Researcher: How does a nanobody hold a surface where charged side chains lie among greasy ones, and polar groups give up water on binding? The target is a bacterial CBS domain-containing protein, or possibly one domain of it.

Target sequence: MKISEVLDKIGNIPYLAISSDCALNEATEKIAGIRQPRSIYVMDKQGRLQGTLSLGVLIREVIAARHKPQFGVRSLLTRITSEHVADIMDKHVIYAQRDDDLDKVLKRMIFHNIKEIPVVDEDQRIIGNVGILDLWRLVE

Starting nanobody: QVQLVESGGGLVQAGGSLRLSCAASGFTFSESVIYWYRQAPGKEREWVAAINIKLNLTEYADSVKGRFTISRDNAKNTVYLQMNSLKPEDTAVYYCYVYLGGYYWGQGTQVTVSA

Backbone model:
């Protein structure tokens, strides 16, 4: 079974897609509106997967900017409006291709100790998100 | 306080061997996946090898398969990279990496392979 067929059968696990060009304050506002934890995938303007973002890393970077006593409040606001998601994202991205076999993707998730994996097309564009338990239930 | 400290780098002639160490602290080592990366001057950091310690599984980049071996010592919370048949193109700063809800890199160790 191909991962594209899994997406067709069960849909995808909700995720947050955020632009690599997004400023940290904008990223914080987008995330603050979410009621449930979700994987955060970083993309370019063409929707191509560039990285992942940890909520913990984002919060730490925003808090660190507030507590740097170098230039006061104006300098803090300049940093959090001029720093971007690309500056703090993790470029170590584990992903699945749409035509990957389910068993191959499951083995890859087990190796990397990950519970959710983004799915991309041949152009590296994010087309979905699948969970390890959903794949496990579909193993033949 | 998650820490990764690389050591064992140095200068070696082509065809020689080095063993790198990555000493880990501040997390449950036996449950982790530890990665080796390298960065040559003027190039992007590239993946080299990985070990899932709990499952005792290893993976290697094609450029190093058959020459490099990743291993560990759970008693010392240390991962090793045994590098054999070294080539000038293996010259880089070598980093270990772990993801634990955040991104943790070591400071790196320089490996220089002379022709």
């Amino acid at each position: 079974m191909k991962i594209s067929e899994v997406l067709d059968k069960i849909g995808n696990i909700p995720y947050l897609a955020i632009s690599s060009d997004c400023a940290l304050n904008e990223a914080t506002e987008k995330i603050a509106g979410i009621r449930q934890p979700r994987s955060i995938y970083v993309m370019d303007k063409q929707g191509r997967l560039q990285g992942t973002l940890s909520l913990g890393v984002l919060i730490r970077e925003v808090i660190a900017a507030r507590h740097k006593p170098q230039f006061g409040v104006r300098s803090l606001l300049t940093r959090i409006t001029s720093e971007h998601v690309a500056d703090i994202m993790d470029k170590h991205v584990i992903y699945a291709q749409r035509d990957d076999d389910l068993d191959k993707v499951l083995k890859r998730m087990i190796f990397h100790n990950i519970k959710e994996i983004p799915v991309v097309d041949e152009d590296q564009r994010i087309i979905g998100n699948v969970g390890i338990l959903d794949l496990w239930r579909l193993v033949e | 306080q998650v820490q990764l400290v690389e050591s064992g780098g140095g200068l070696v002639q082509a065809g020689g061997s080095l063993r790198l160490s990555c000493a880990a602290s501040g997390f449950t080592f036996s449950e982790s996946v530890i990665y080796w990366y390298r960065q040559a001057p003027g190039k992007e950091r590239e993946w080299v090898a990985a070990i899932n310690i709990k499952l005792n599984l290893t993976e290697y980049a094609d450029s190093v398969k058959g020459r490099f071996t990743i291993s560990r010592d759970n008693a010392k919370n240390t991962v090793y990279l045994q590098m054999n048949s070294l080539k000038p193109e293996d010259t880089a700063v070598y980093y270990c990496y772990v993801y634990l809800g955040g991104y943790y890199w070591g400071q790196g160790t320089q490996v220089t392979v002379s022709a």

Modeller: It has to cover the greasy parts while offering partners to the polar ones. Every structure and outcome here is computed, with designs judged on predicted interfaces rather than measurements. Numbering is sequential along each chain, not by an antibody scheme, and all substitutions are in the binder.

Researcher: Take p.Glu31Ser + p.Tyr35Met, in CDR1. Glu31 grazes target Asn113, while Tyr35 lies against target His92 and His112, hydrogen-bonding to the latter.

Modeller: The variant ranks far worse than the starting design, our reference, and has no reliable pose. Methionine lacks tyrosine's ring and hydroxyl, a plausible cost, though the substitutions cannot be separated.

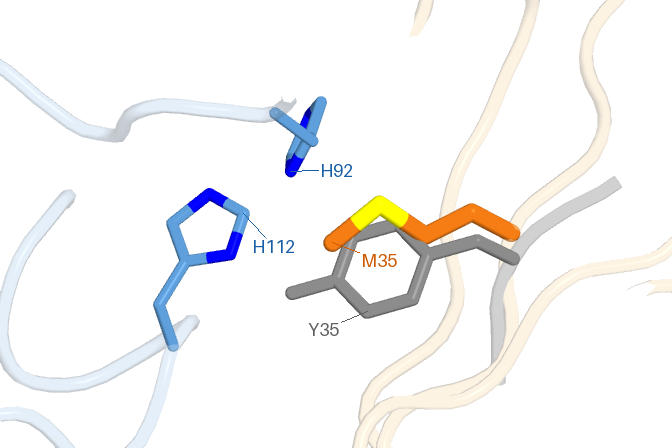
The p.Tyr35Met site with target His92 and His112, showing the old side chain in gray, the new in orange and target residues in blue. Dashes in these pictures mark polar contacts in a single prediction; a bond that most other predictions lack is treated as absent in the text.

Researcher: What about p.Tyr103Ile, in CDR3? Tyr103 hydrogen-bonds to the target backbone at Thr52, Ser54 and Asp90, and contacts Ser54, Val57, Met89 and Asp90.

Modeller: It ranks worse, with an uncertain pose. A short, branched hydrocarbon probably cannot replace a long side chain with a polar tip.

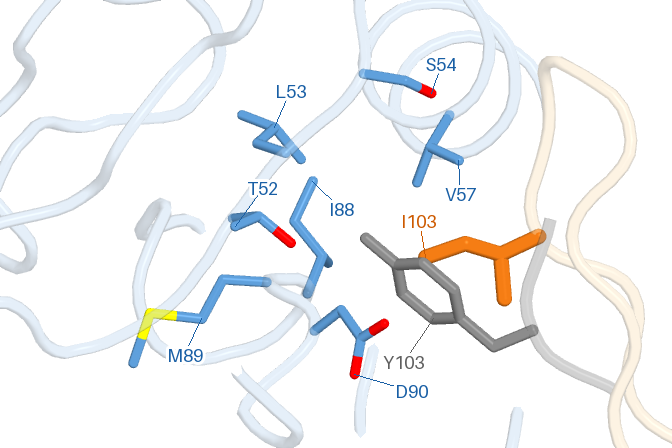
The p.Tyr103Ile site with target Thr52, Ser54, Val57, Met89 and Asp90.

Researcher: And p.Val33Asp + p.Tyr99Leu? Val33 in CDR1 rests on target His112, and Tyr99 in CDR3 just brushes target Ser54 and Asp90.

Modeller: Predicted affinity falls sharply, and no dependable pose emerges. Burying a charge at position 33 could be costly, as could losing the ring at 99.

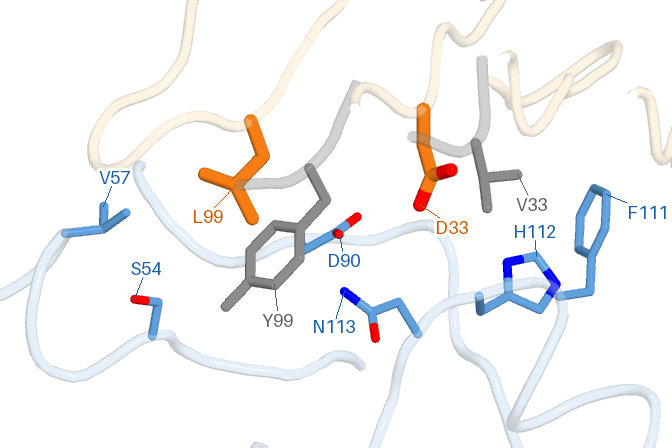
The p.Val33Asp + p.Tyr99Leu sites with target Ser54, Asp90, Phe111 and His112.

Researcher: How does p.Tyr103Gln fare, replacing the tyrosine that bonds to the target backbone?

Modeller: It is predicted to be neutral, so the reference keeps tyrosine. Gln103 hydrogen-bonds to the backbone of target Ile88 and Met89 and touches Asp90. Its flexible arm and amide tip seem to compensate by finding other partners.

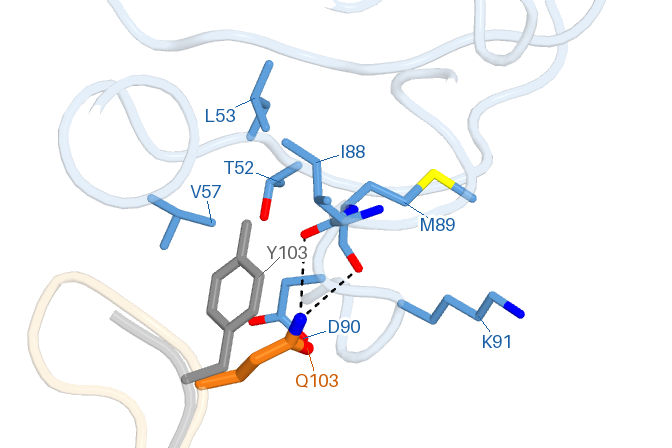
The p.Tyr103Gln site with target Ile88, Met89 and Asp90.

Researcher: Consider p.Ala50Met + p.Tyr97Phe. Ala50 in CDR2 meets target Phe111; Tyr97 in CDR3 hydrogen-bonds to target Asp90 and leans on His92.

Modeller: The calculation strongly disfavors the pair and cannot place it reliably. Methionine may crowd Phe111, and phenylalanine has no hydroxyl to offer Asp90.

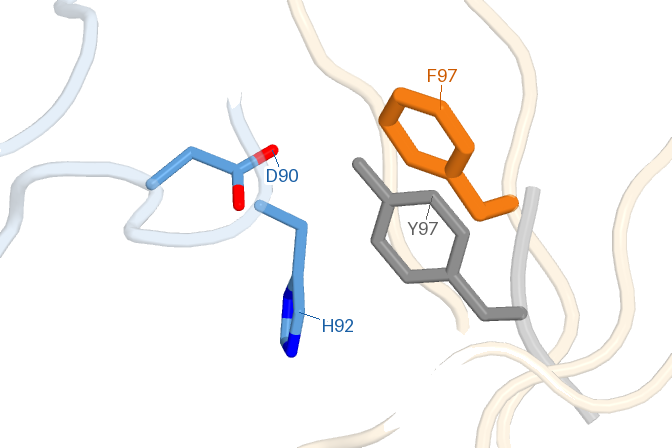
The p.Tyr97Phe site with target Asp90 and His92.

Researcher: What of p.Asn52Trp + p.Tyr99Phe? Asn52 in CDR2 touches target Phe111 and hydrogen-bonds to its backbone, while Tyr99 only skims target Ser54 and Asp90.

Modeller: This is expected to be a much weaker binder, with no settled pose. Tryptophan may be too bulky to keep asparagine's backbone bond, but the missing hydroxyl at 99 could also matter.

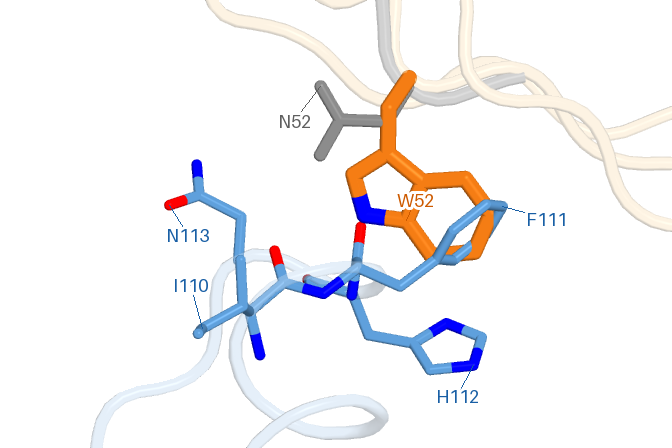
The p.Asn52Trp variant laid onto the reference pose, with target Ile110, Phe111 and His112.

Researcher: And p.Asn52Trp + p.Tyr103His, altering the residues that bond to the target backbone at Phe111 and around Ser54?

Modeller: It ranks far worse and lacks a convincing pose. Both tryptophan variants fare poorly, which casts suspicion on Trp52 without isolating it.

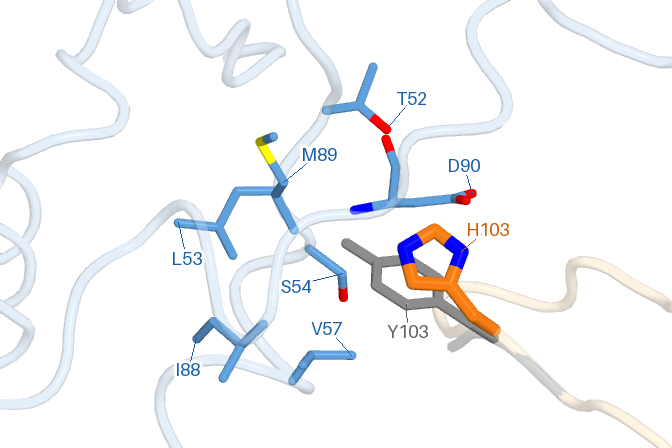
The p.Tyr103His site laid onto the reference pose, with target Thr52, Ser54 and Asp90.

Researcher: Take p.Val33Ile + p.Gly101Phe. Val33 contacts target His112, and the backbone of Gly101 in CDR3 hydrogen-bonds to target Ser54.

Modeller: Predicted affinity rises, and this becomes the reference. Ile33 reaches target Phe111 as well as His112, and Phe101 lies against target Arg60. Extra nonpolar contact and a ring beside arginine may both help; neither can take sole credit.

The pose also shifts. Binder Trp47 meets target His92, and binder Glu59 hydrogen-bonds to target His112. Tyr97 trades its His92 contact for a bond to the backbone of target Lys91. Tyr103 leaves its earlier partners for target Asp87, Ile88 and Lys91, while Tyr99 settles onto target Ile88, Met89 and Asp90.

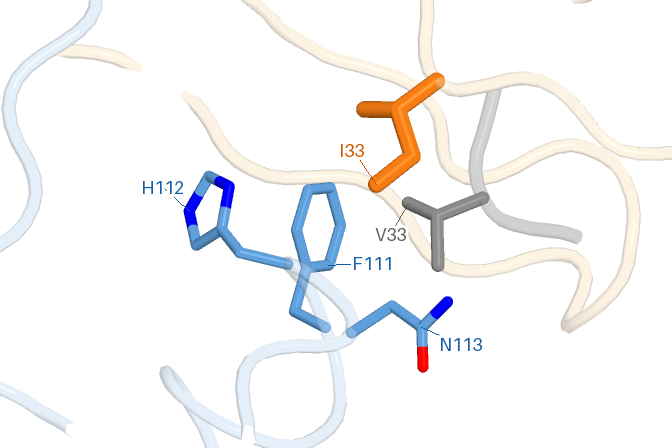
The p.Val33Ile site with target Phe111, His112 and Asn113.

Researcher: From there, what about p.Ala50Thr + p.Tyr99Val? Ala50 still touches target Phe111, and Tyr99 adds a hydrogen bond to the backbone of target Ile88 to those new contacts.

Modeller: The combination is predicted to be strongly deleterious, and its pose is unreliable. Valine is probably too short to cover that stretch, and threonine may fit poorly against Phe111.

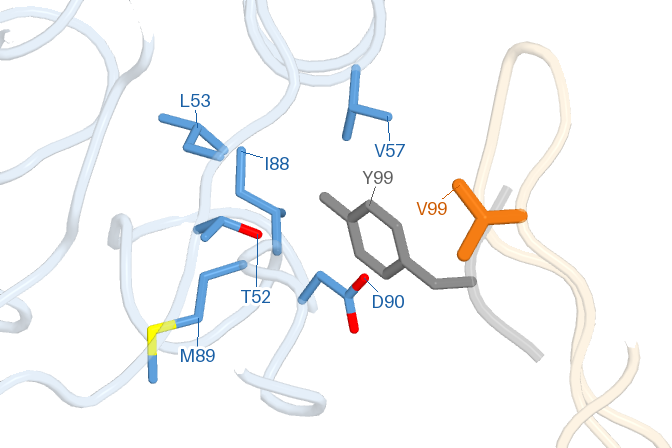
The p.Tyr99Val site with target Ile88, Met89 and Asp90.

Researcher: And p.Tyr35Trp alone? Tyr35 still contacts target His92 and His112, bonding to the latter.

Modeller: It ranks far worse, without a credible pose. Being aromatic is apparently not enough: the histidines seem to suit tyrosine's size and hydroxyl, which would also fit the methionine result.

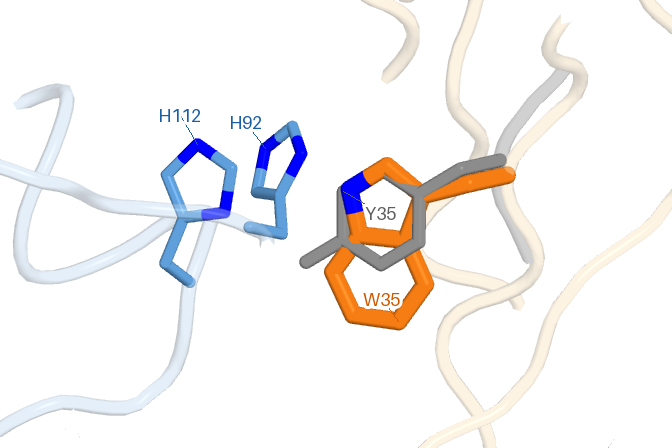
The p.Tyr35Trp site with target His92 and His112.

Researcher: How about p.Tyr97Phe + p.Tyr103Leu? Tyr97 bonds to target Asp90 and the Lys91 backbone; Tyr103 touches target Asp87, Ile88 and Lys91.

Modeller: Expected affinity drops steeply, and the placement is uncertain. Both substitutions remove a hydroxyl beside charged target residues, so either could be responsible.

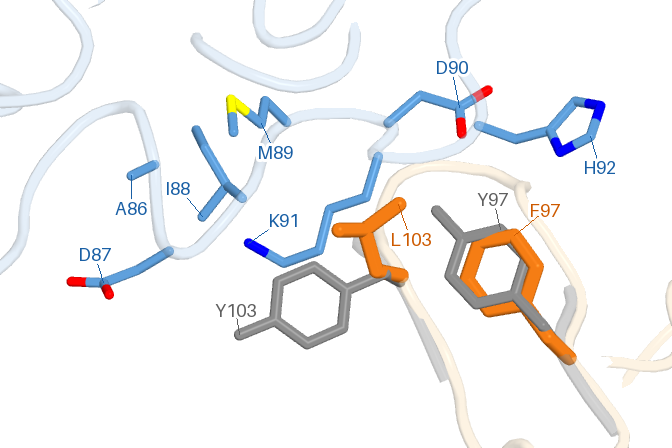
The p.Tyr97Phe + p.Tyr103Leu variant laid onto the reference pose, with target Asp87, Ile88, Asp90 and Lys91.

Researcher: What does p.Leu100Ile do? This CDR3 leucine hardly reaches target Val57.

Modeller: The calculation favors it, making it the new reference. Ile100 has no consistent target contact, although Tyr97 now also rests against target Lys91. The contacts do not really explain the gain; branching near the backbone might steady the loop.

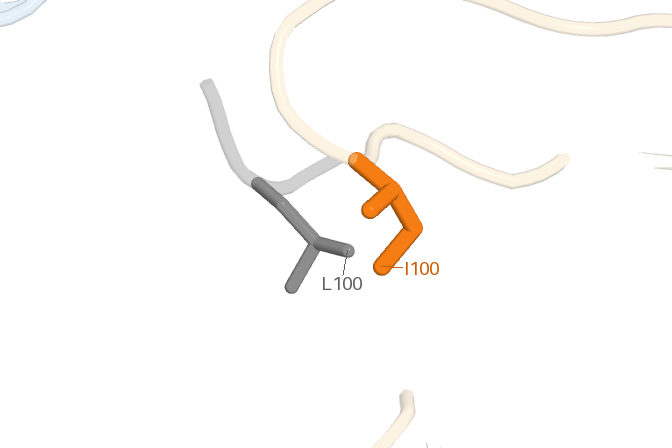
The p.Leu100Ile site, with no target residue close enough to be drawn.

Researcher: And p.Tyr103His by itself, with Tyr103 now against target Asp87 and Lys91?

Modeller: A much weaker binder is predicted, with no trustworthy pose. Histidine is polar and aromatic but may lack the necessary reach. Glutamine's tolerance, seen in the earlier pose, might reflect its flexibility.

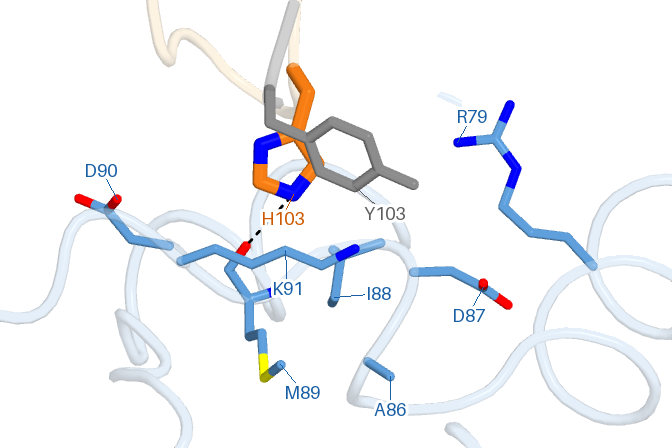
The p.Tyr103His site with target Asp87, Ile88 and Lys91.

Researcher: Consider p.Gly102His, where the CDR3 glycine only grazes target Ile88.

Modeller: It ranks better and is carried forward as the reference. His102 lies against Ile88 and hydrogen-bonds to the backbone of target Asp87. It probably fills space that glycine leaves empty while satisfying a polar group.

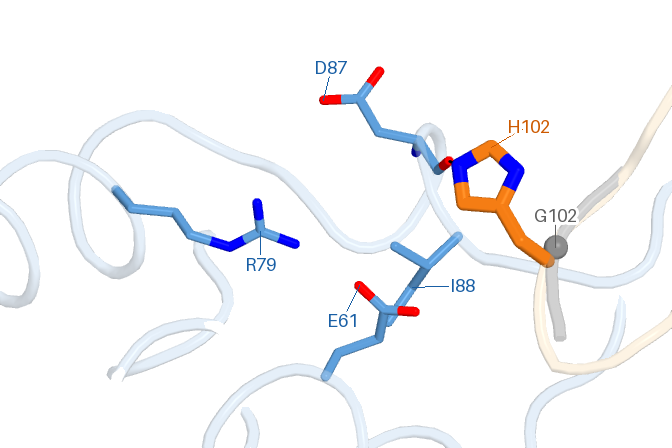
The p.Gly102His site with target Asp87 and Ile88.

Researcher: What about p.Tyr97Phe alone? Tyr97 bonds to target Asp90 and the Lys91 backbone, and contacts Lys91 and His92.

Modeller: Predicted affinity falls a long way, and no firm pose remains. Only the hydroxyl is removed, so its hydrogen bonds are very likely important. That loss may also account for the earlier pairs containing Phe97.

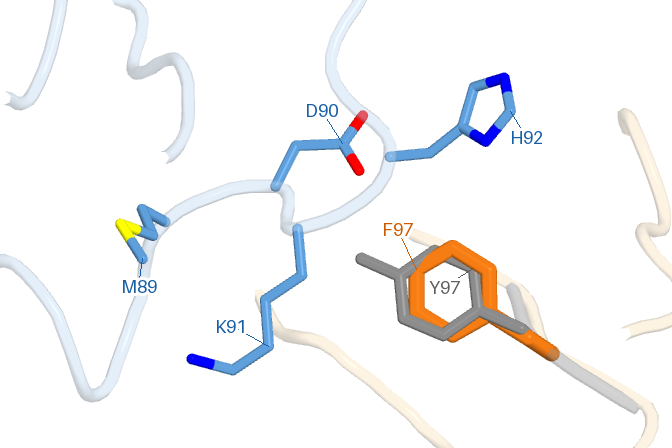
The p.Tyr97Phe variant laid onto the reference pose, with target Asp90, Lys91 and His92.

Researcher: And p.Tyr99Gly + p.Tyr103Arg? Tyr99 covers target Val57, Ile88, Met89 and Asp90 and bonds to the Ile88 backbone; Tyr103 touches target Asp87 and Lys91.

Modeller: The variant ranks far worse. The pose shifts, Gly99 makes no lasting contact, and Arg103 lies against target Val57 and Asp90. Tyr97 loses its hold on target Lys91, and Phe101 leaves target Arg60. Removing the ring at 99 plausibly unseats the loop, though arginine may contribute.

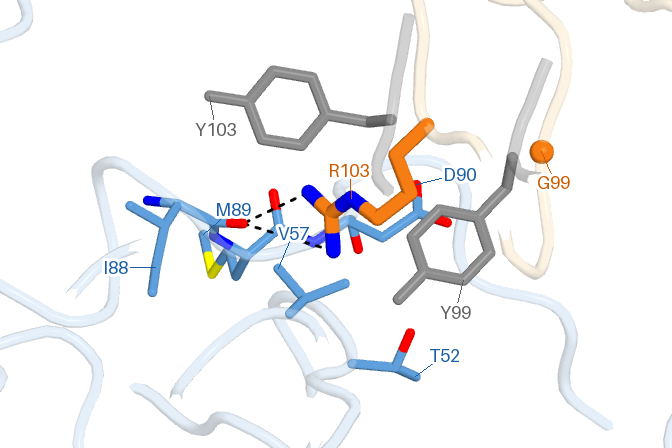
The p.Tyr99Gly + p.Tyr103Arg sites, with the reference binder laid onto the new pose beside target Val57, Ile88, Met89 and Asp90.

Researcher: Which design comes out best overall?

Modeller: The one carrying p.Val33Ile + p.Leu100Ile + p.Gly101Phe + p.Gly102His. It ranks far better than the start, although its predicted interface is only moderately certain.

Final nanobody: QVQLVESGGGLVQAGGSLRLSCAASGFTFSESIIYWYRQAPGKEREWVAAINIKLNLTEYADSVKGRFTISRDNAKNTVYLQMNSLKPEDTAVYYCYVYIFHYYWGQGTQVTVSA

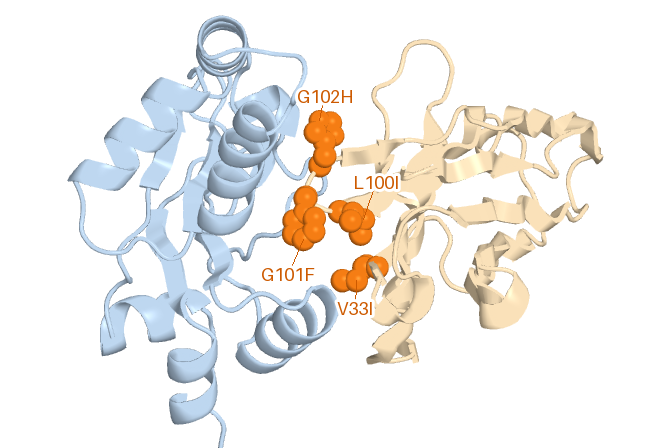
The whole final complex, with the target pale blue, the binder pale orange and side chains that differ from the start as orange spheres.

Researcher: So what does this target want from a binder?

Modeller: Around target His92, Phe111 and His112, the predictions favor tyrosine at binder position 35, supported by Tyr37, Trp47 and Glu59. Nonpolar Ile33 and Leu57, small Ala50 and backbone-bonding Asn52 surround Phe111.

Along target Asp87 to Lys91, they favor rings that can also hydrogen-bond: Tyr97, Tyr99, His102 and Tyr103, with glutamine tolerated at 103 in the starting pose. Ile100 seems to help indirectly, and Phe101, favored together with Ile33, meets target Arg60.

The clearest things to avoid are removing the hydroxyl at 97, tryptophan at 35, and isoleucine or histidine at 103. Aspartate at 33, larger residues at 50 or 52, and replacing Tyr99 are also disfavored by the calculation, but appear only in paired substitutions, so those warnings are less certain.